User: I have a nanobody designed against a muconolactone isomerase domain-containing protein from Dictyobacter.

Target: MKWMIDITFKEGSQAELGQLVQQERQHVAEGKAQGLIDGLYISAPDVARPQVWIIVNGDTEEQVRQYLSTFPMFPYMTPTIIKLV

Starting nanobody: QVQLVESGGGSVQAGGSLRLSCAASGYTGNFFYMGWFRQAPGKEREGVAALLILIDRPYYADSVKGRFTVSLDNAKNTVYLQMNSLKPEDTALYYCAASRGLFIARLKPSSYDYWGQGTQVTVSA

In silico complex, binder last:
């Protein structure tokens, strides 16, 4: 079962996010290798509200929310979880 | 302080190949993108290829798709541009660049904060 996670980042977090790029890269690579991450997308640069979307595989919203909490950048995320068909 | 140093430029006949390298040093762990740009005499600097480091996703200008490949050796902090099937139109000074921005126009020079000094590529007919 697939889920879309719509992510914006908290204002003023650019420095903290920068420090986490390598850890996040590793976490994403592991998630892809395990079949947990199906895709990752980034909004175009000219949009009013920049966003990231992650497509993940999971059985329940609770499992998906728990997985999302393991991302290094999670403290700076404002996520919305949407079930896909 | 961040430094980007290009190498691997040179002269080649049309149809040939070259591999450019860009070694990055300093505080480089927070880059979201590294990219390659080029400038021919009398022309504006243009984007050639970029790599979203977070997920190893490449982006290419239409003029180089299928011929050029961007890649990263993260352990060496080095990005590469493999250029195959070179054409005289590829003749330019090639620049490495890096950006700390995630939400950028990936092939626009204005999106990049750090720049190398460039390496010359010359392709003879």
């Amino acid at each position: 079962m697939k889920w879309m996670i719509d992510i914006t980042f908290k204002e003023g977090s650019q420095a903290e996010l920068g420090q986490l790029v390598q850890q996040e890269r590793q976490h994403v690579a592991e998630g892809k290798a395990q079949g947990l991450i199906d895709g990752l997308y980034i909004s175009a640069p000219d949009v009013a509200r920049p966003q990231v979307w992650i497509i993940v595989n999971g059985d329940t919203e609770e499992q998906v929310r728990q997985y999302l909490s393991t991302f290094p950048m999670f403290p700076y995320m404002t996520p919305t979880i949407i079930k896909l068909v | 302080q961040v430094q980007l140093v290009e190498s691997g430029g040179g002269s080649v006949q049309a149809g040939g190949s070259l591999r450019l390298s860009c070694a990055a040093s300093g505080y480089t762990g927070n880059f979201f993108y590294m990219g390659w740009f080029r400038q021919a005499p009398g022309k504006e600097r243009e984007g050639v290829a970029a790599l979203l480091i977070l997920i190893d996703r490449p982006y290419y200008a239409d003029s180089v798709k299928g011929r050029f490949t961007v890649s990263l050796d993260n352990a060496k902090n080095t990005v590469y541009l493999q250029m195959n099937s070179l054409k005289p139109e590829d003749t330019a000074l090639y620049y490495c660049a890096a950006s700390r921005g995630l939400f950028i126009a990936r092939l626009k020079p204005s999106s990049y904060d750090y720049w190398g000094q460039g390496t010359q590529v010359t392709v003879s007919a």

How does it sit?

Advisor: With each chain numbered sequentially, CDR1 residues N30 and F32 lie against a target helix at G18 and V21. In CDR2, I53, L54 and D56 gather around target R25, helped by framework N74, while I55 and R57 reach target L40. CDR3 residues L102 and F103 cover target strand residue I42. This design is the first template. All structures here, and every gain, loss or tie, are computed estimates rather than measurements.

User: What does Y33G do?

Advisor: Y33, in CDR1, only grazes target I42. The modelled interaction gets weaker, and the mutant has no reliable pose. The ring may support the binding loops, which glycine cannot do.

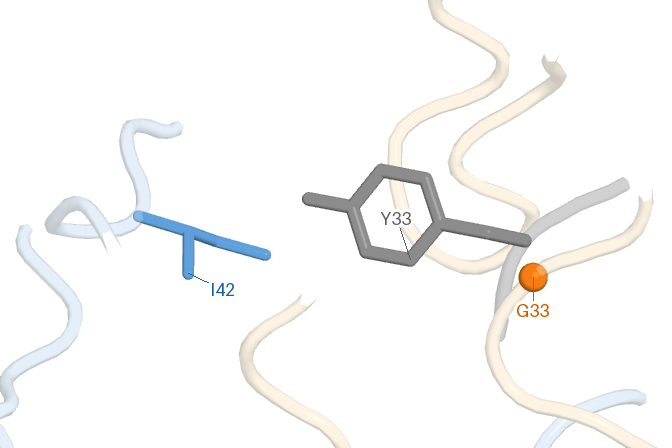
Y33G near target I42, with the old side chain gray, the new one orange and target residues blue. Here and below, any dashes link polar atoms that lie close in one sampled model; the text goes by what most predictions agree on, which may be fewer bonds.

User: And L54R with I104G?

Advisor: L54 rests against target E24 and R25, and I104 brushes target P45. This mutant is expected to be a much weaker binder, with no dependable placement. Arginine beside R25 or a looser CDR3 could be responsible.

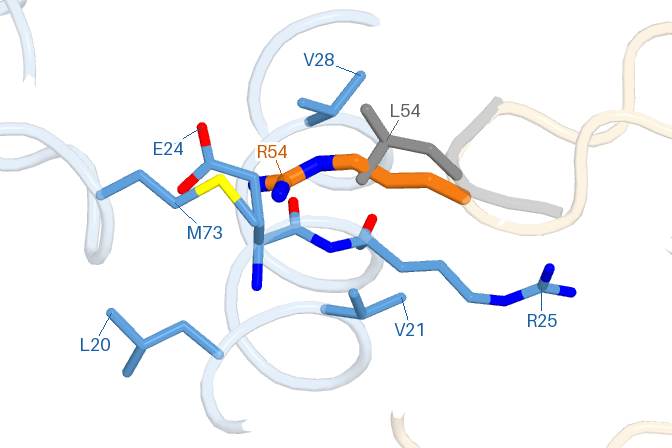
L54R laid onto the template's pose, near target V21, E24, R25, V28 and M73.

User: What about R100N with A105N?

Advisor: These CDR3 residues lightly touch target Q14 and P45, respectively. The modelled interaction gets stronger, making this the template. N100's backbone hydrogen-bonds to Q14, and N105 settles against P45. F32 also gains target L17, and R106 bonds to the backbone of target S43. The loop seems better seated, though neither substitution can take sole credit.

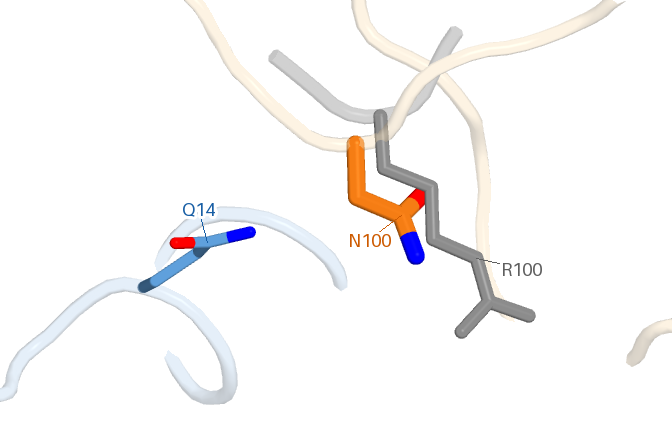
R100N beside target Q14.

User: How does L54W fare?

Advisor: It replaces the leucine lying on target E24 and R25, and a weaker binder is expected. Tryptophan keeps E24 and reaches target V52 and M73, but leaves R25. Its bulk may fit poorly despite the added contacts.

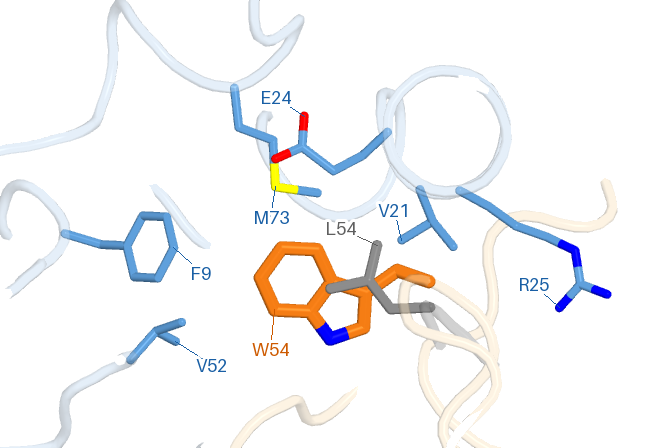
L54W among target F9, V21, E24, R25, V52 and M73.

User: What if D56F and R106Y come together?

Advisor: D56 forms a salt bridge with target R25, and R106 bonds to the target's S43 backbone. The modelled interaction gets far weaker, leaving no trustworthy pose. Losing the charge pair is a plausible cause, but the two effects are entangled.

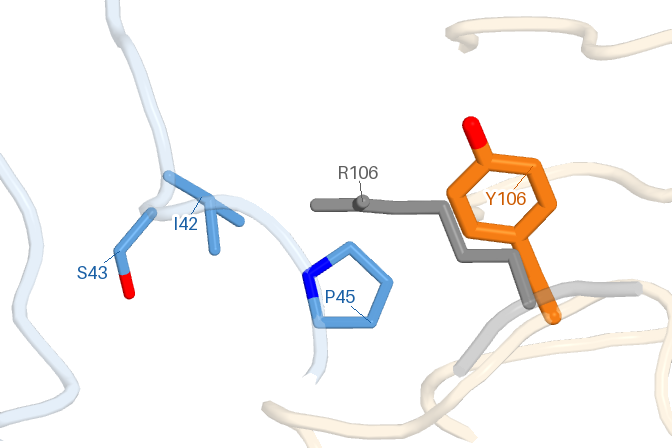
R106Y near target I42, S43 and P45.

User: What about S110E?

Advisor: S110, in CDR3, has no lasting target contact. Predicted binding is essentially unchanged, so the template stays. Glutamate finds no partner either, and R106 loses its bond to target S43 at no evident cost.

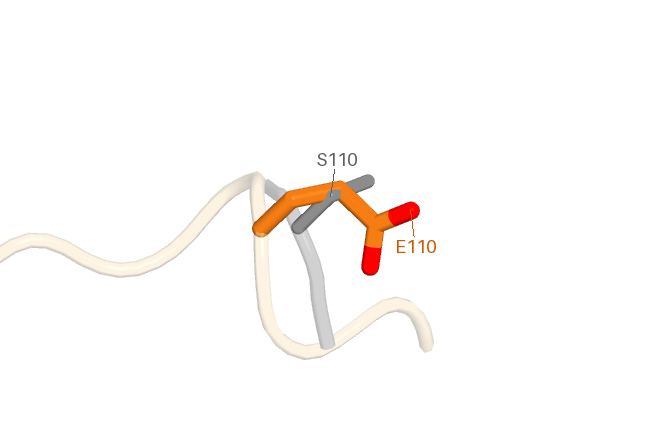
S110E, with no target residue close enough to draw.

User: And N100G?

Advisor: N100 bonds to target Q14 through its own backbone. This mutant is expected to be a stronger binder and becomes the template. Glycine keeps that bond, which needs no side chain, and may let the loop bend with less strain.

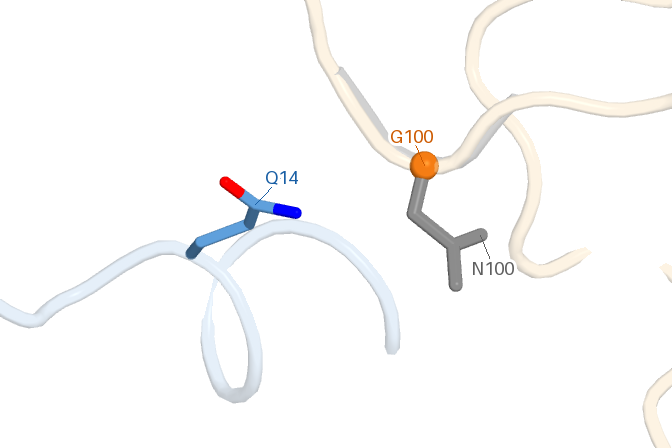
N100G beside target Q14.

User: What does G101H do next door?

Advisor: G101 skims target Q14. The modelled interaction holds about level, and the substitution is not kept. Histidine leans on Q14, but L102 loses a contact it has in the template with target F9, perhaps cancelling the gain.

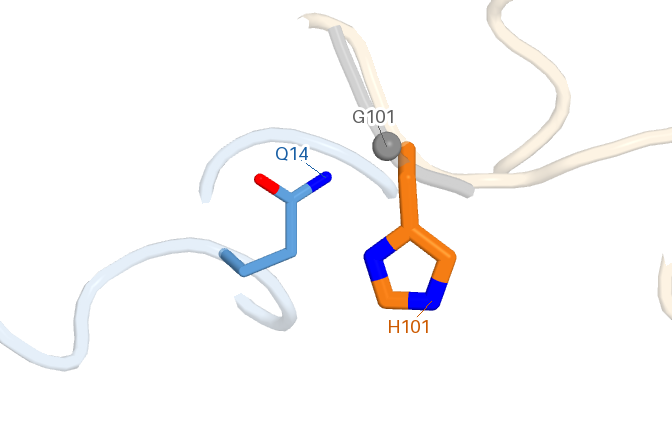
G101H beside target Q14.

User: How about G29E?

Advisor: G29, in CDR1, makes glancing contact with target G18, V21 and Q22. The modelled interaction gets weaker. Glutamate touches the same residues just as lightly, so the contacts offer no explanation.

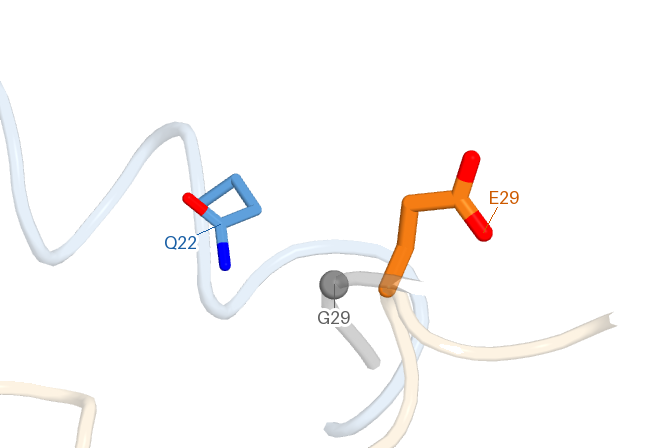
G29E near target Q22.

User: And Y27K with D56E?

Advisor: Y27, in CDR1, stays clear of the target, while D56 pairs with target R25. A far weaker binder is expected. Neither new residue holds a contact. I53 loses its backbone bond to R25, N74 switches its hydrogen bond from target Q22 to R25, and N105 leaves target P45. Disruption around R25 probably matters, though Y27K may contribute.

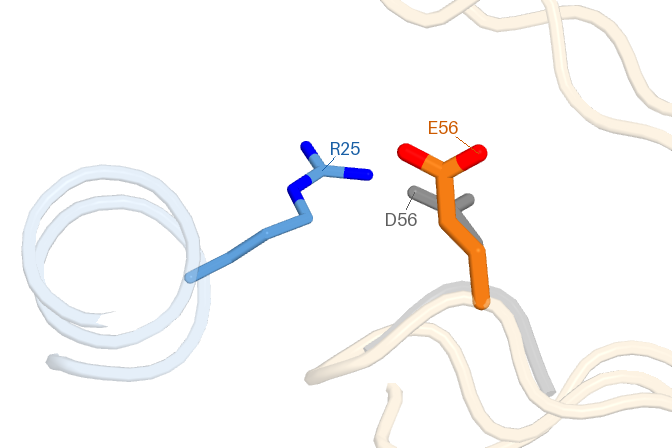
D56E near target R25.

User: What about R106Y alone?

Advisor: In the current template, R106 only brushes target I42, S43 and P45. The modelled interaction gets stronger, and this becomes the template. Tyrosine lies against P45 and N105 gains a hydrogen bond to target D46, although L52 leaves I42. Aromatic rings often stack well on proline. This also points to D56F as the likelier problem in the earlier pair.

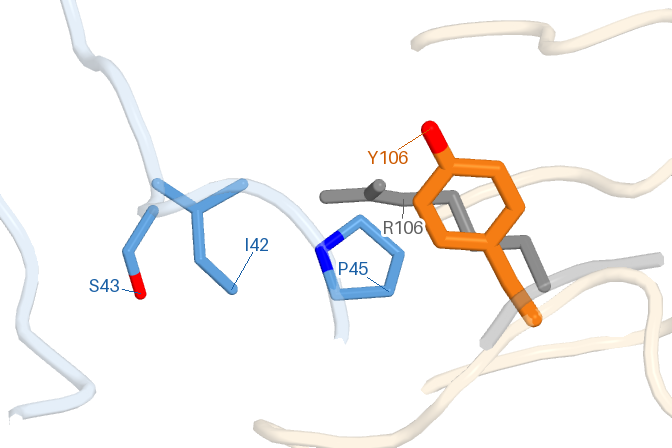
R106Y near target I42, S43 and P45.

User: And Y106M?

Advisor: It removes the ring resting on target P45, and the mutant is expected to be a weaker binder. Methionine makes no steady contact, and N105 loses target D46, though L52 regains target I42. Being hydrophobic is apparently not enough here.

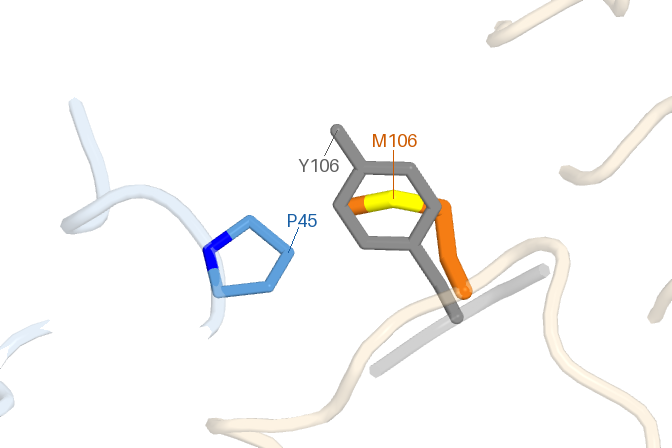
Y106M near target P45.

User: What happens with L54D?

Advisor: L54 still sits against target E24 and R25. The modelled interaction gets much weaker, and no pose is convincing. Aspartate offers little nonpolar surface and may repel E24. With the arginine and tryptophan mutants, this suggests a site for a medium-sized hydrophobic residue.

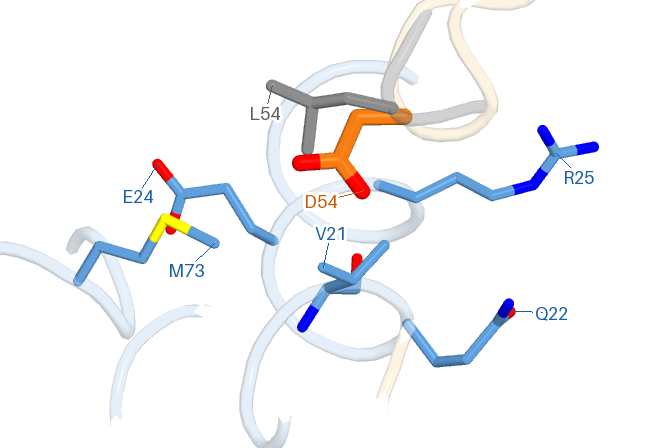
L54D laid onto the template's pose, near target V21, Q22, E24, R25 and M73.

User: What about F103W with Y106W?

Advisor: F103 nestles among target F9, I42, P50, Q51 and V52, while Y106 covers target P45. The pair is expected to make a much weaker binder. W103 gains a hydrogen bond to target S43 but loses V52, and W106 holds no contact. N30, R57 and N105 lose contacts too, so one or both larger rings may displace the nanobody.

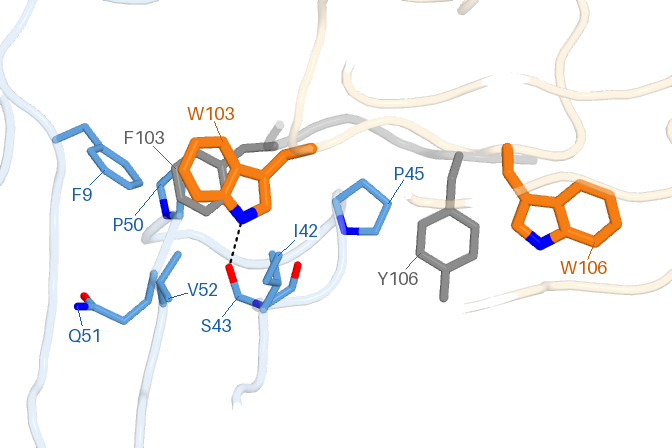
F103W and Y106W among target F9, I42, S43, P45, P50, Q51 and V52.

User: And L102W?

Advisor: L102 touches target F9 and I42. The modelled interaction weakens sharply. Tryptophan trades I42 for target V52, F103 loses F9, and N105 loses target D46. Despite added contacts from F32 and L52, the bulk seems to crowd CDR3.

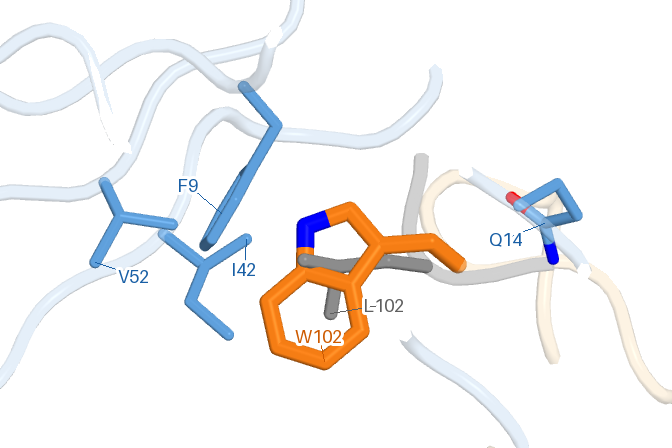
L102W among target F9, Q14, I42 and V52.

User: How does F32Y fare?

Advisor: F32 sits against target L17, V21 and M73. A much weaker binder is expected. Tyrosine loses L17, while L102 leaves target F9 and N105 leaves target D46. The added hydroxyl probably suits this nonpolar patch poorly.

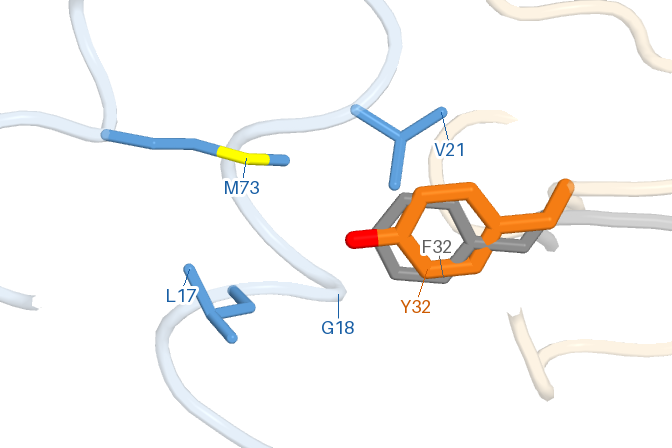
F32Y among target L17, G18, V21 and M73.

User: And D56E alone?

Advisor: D56 supplies the salt bridge to target R25. The modelled interaction gets weaker. Glutamate keeps the bridge, but the hydrogen bonds from I53 to R25 and from N74 to target Q22 disappear, as they do alongside Y27K. The extra length likely disturbs that network.

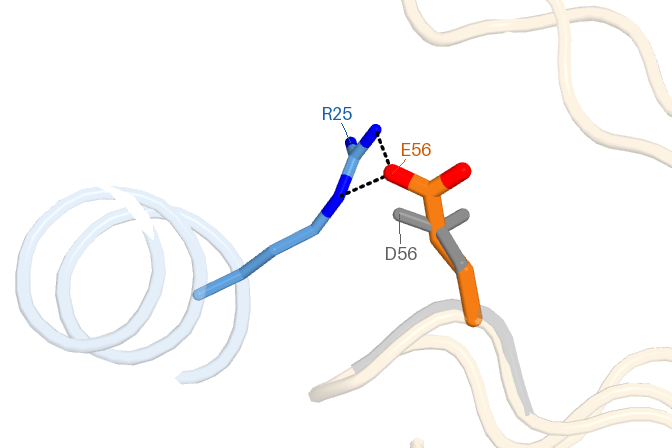
D56E beside target R25.

User: Which design comes out best, and what does this target want?

Advisor: The best carries R100G, A105N and R106Y. It is expected to be a far stronger binder than the start, with moderate confidence in its interface.

Final nanobody: QVQLVESGGGSVQAGGSLRLSCAASGYTGNFFYMGWFRQAPGKEREGVAALLILIDRPYYADSVKGRFTVSLDNAKNTVYLQMNSLKPEDTALYYCAASGGLFINYLKPSSYDYWGQGTQVTVSA

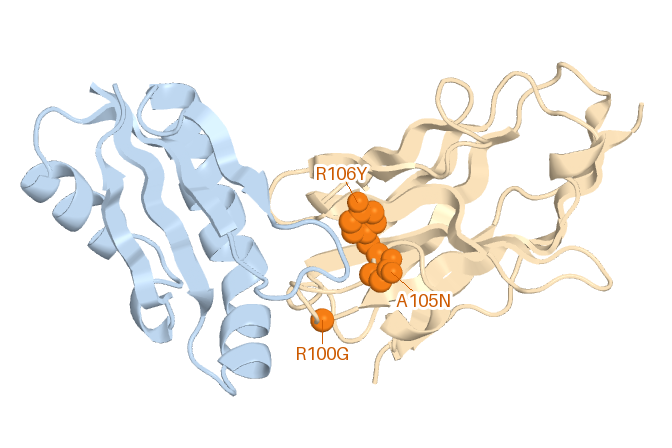
The final complex, with the target pale blue, the binder pale orange and side chains that differ from the start as orange spheres.

The predictions favor closely fitting hydrophobic residues at the core: F32 on target L17, V21 and M73, L54 against target E24 and R25, and L102 and F103 over target F9 and I42. Target R25 is best served by the short, acidic D56, with bonds from I53 and N74 holding the same helix. In CDR3, they favor glycine at 100, and N105 with Y106 at target P45 and D46. They argue against stripping Y33, glutamate at 29, charge at 54, a hydroxyl at 32, a longer acid at 56 and tryptophan in the core.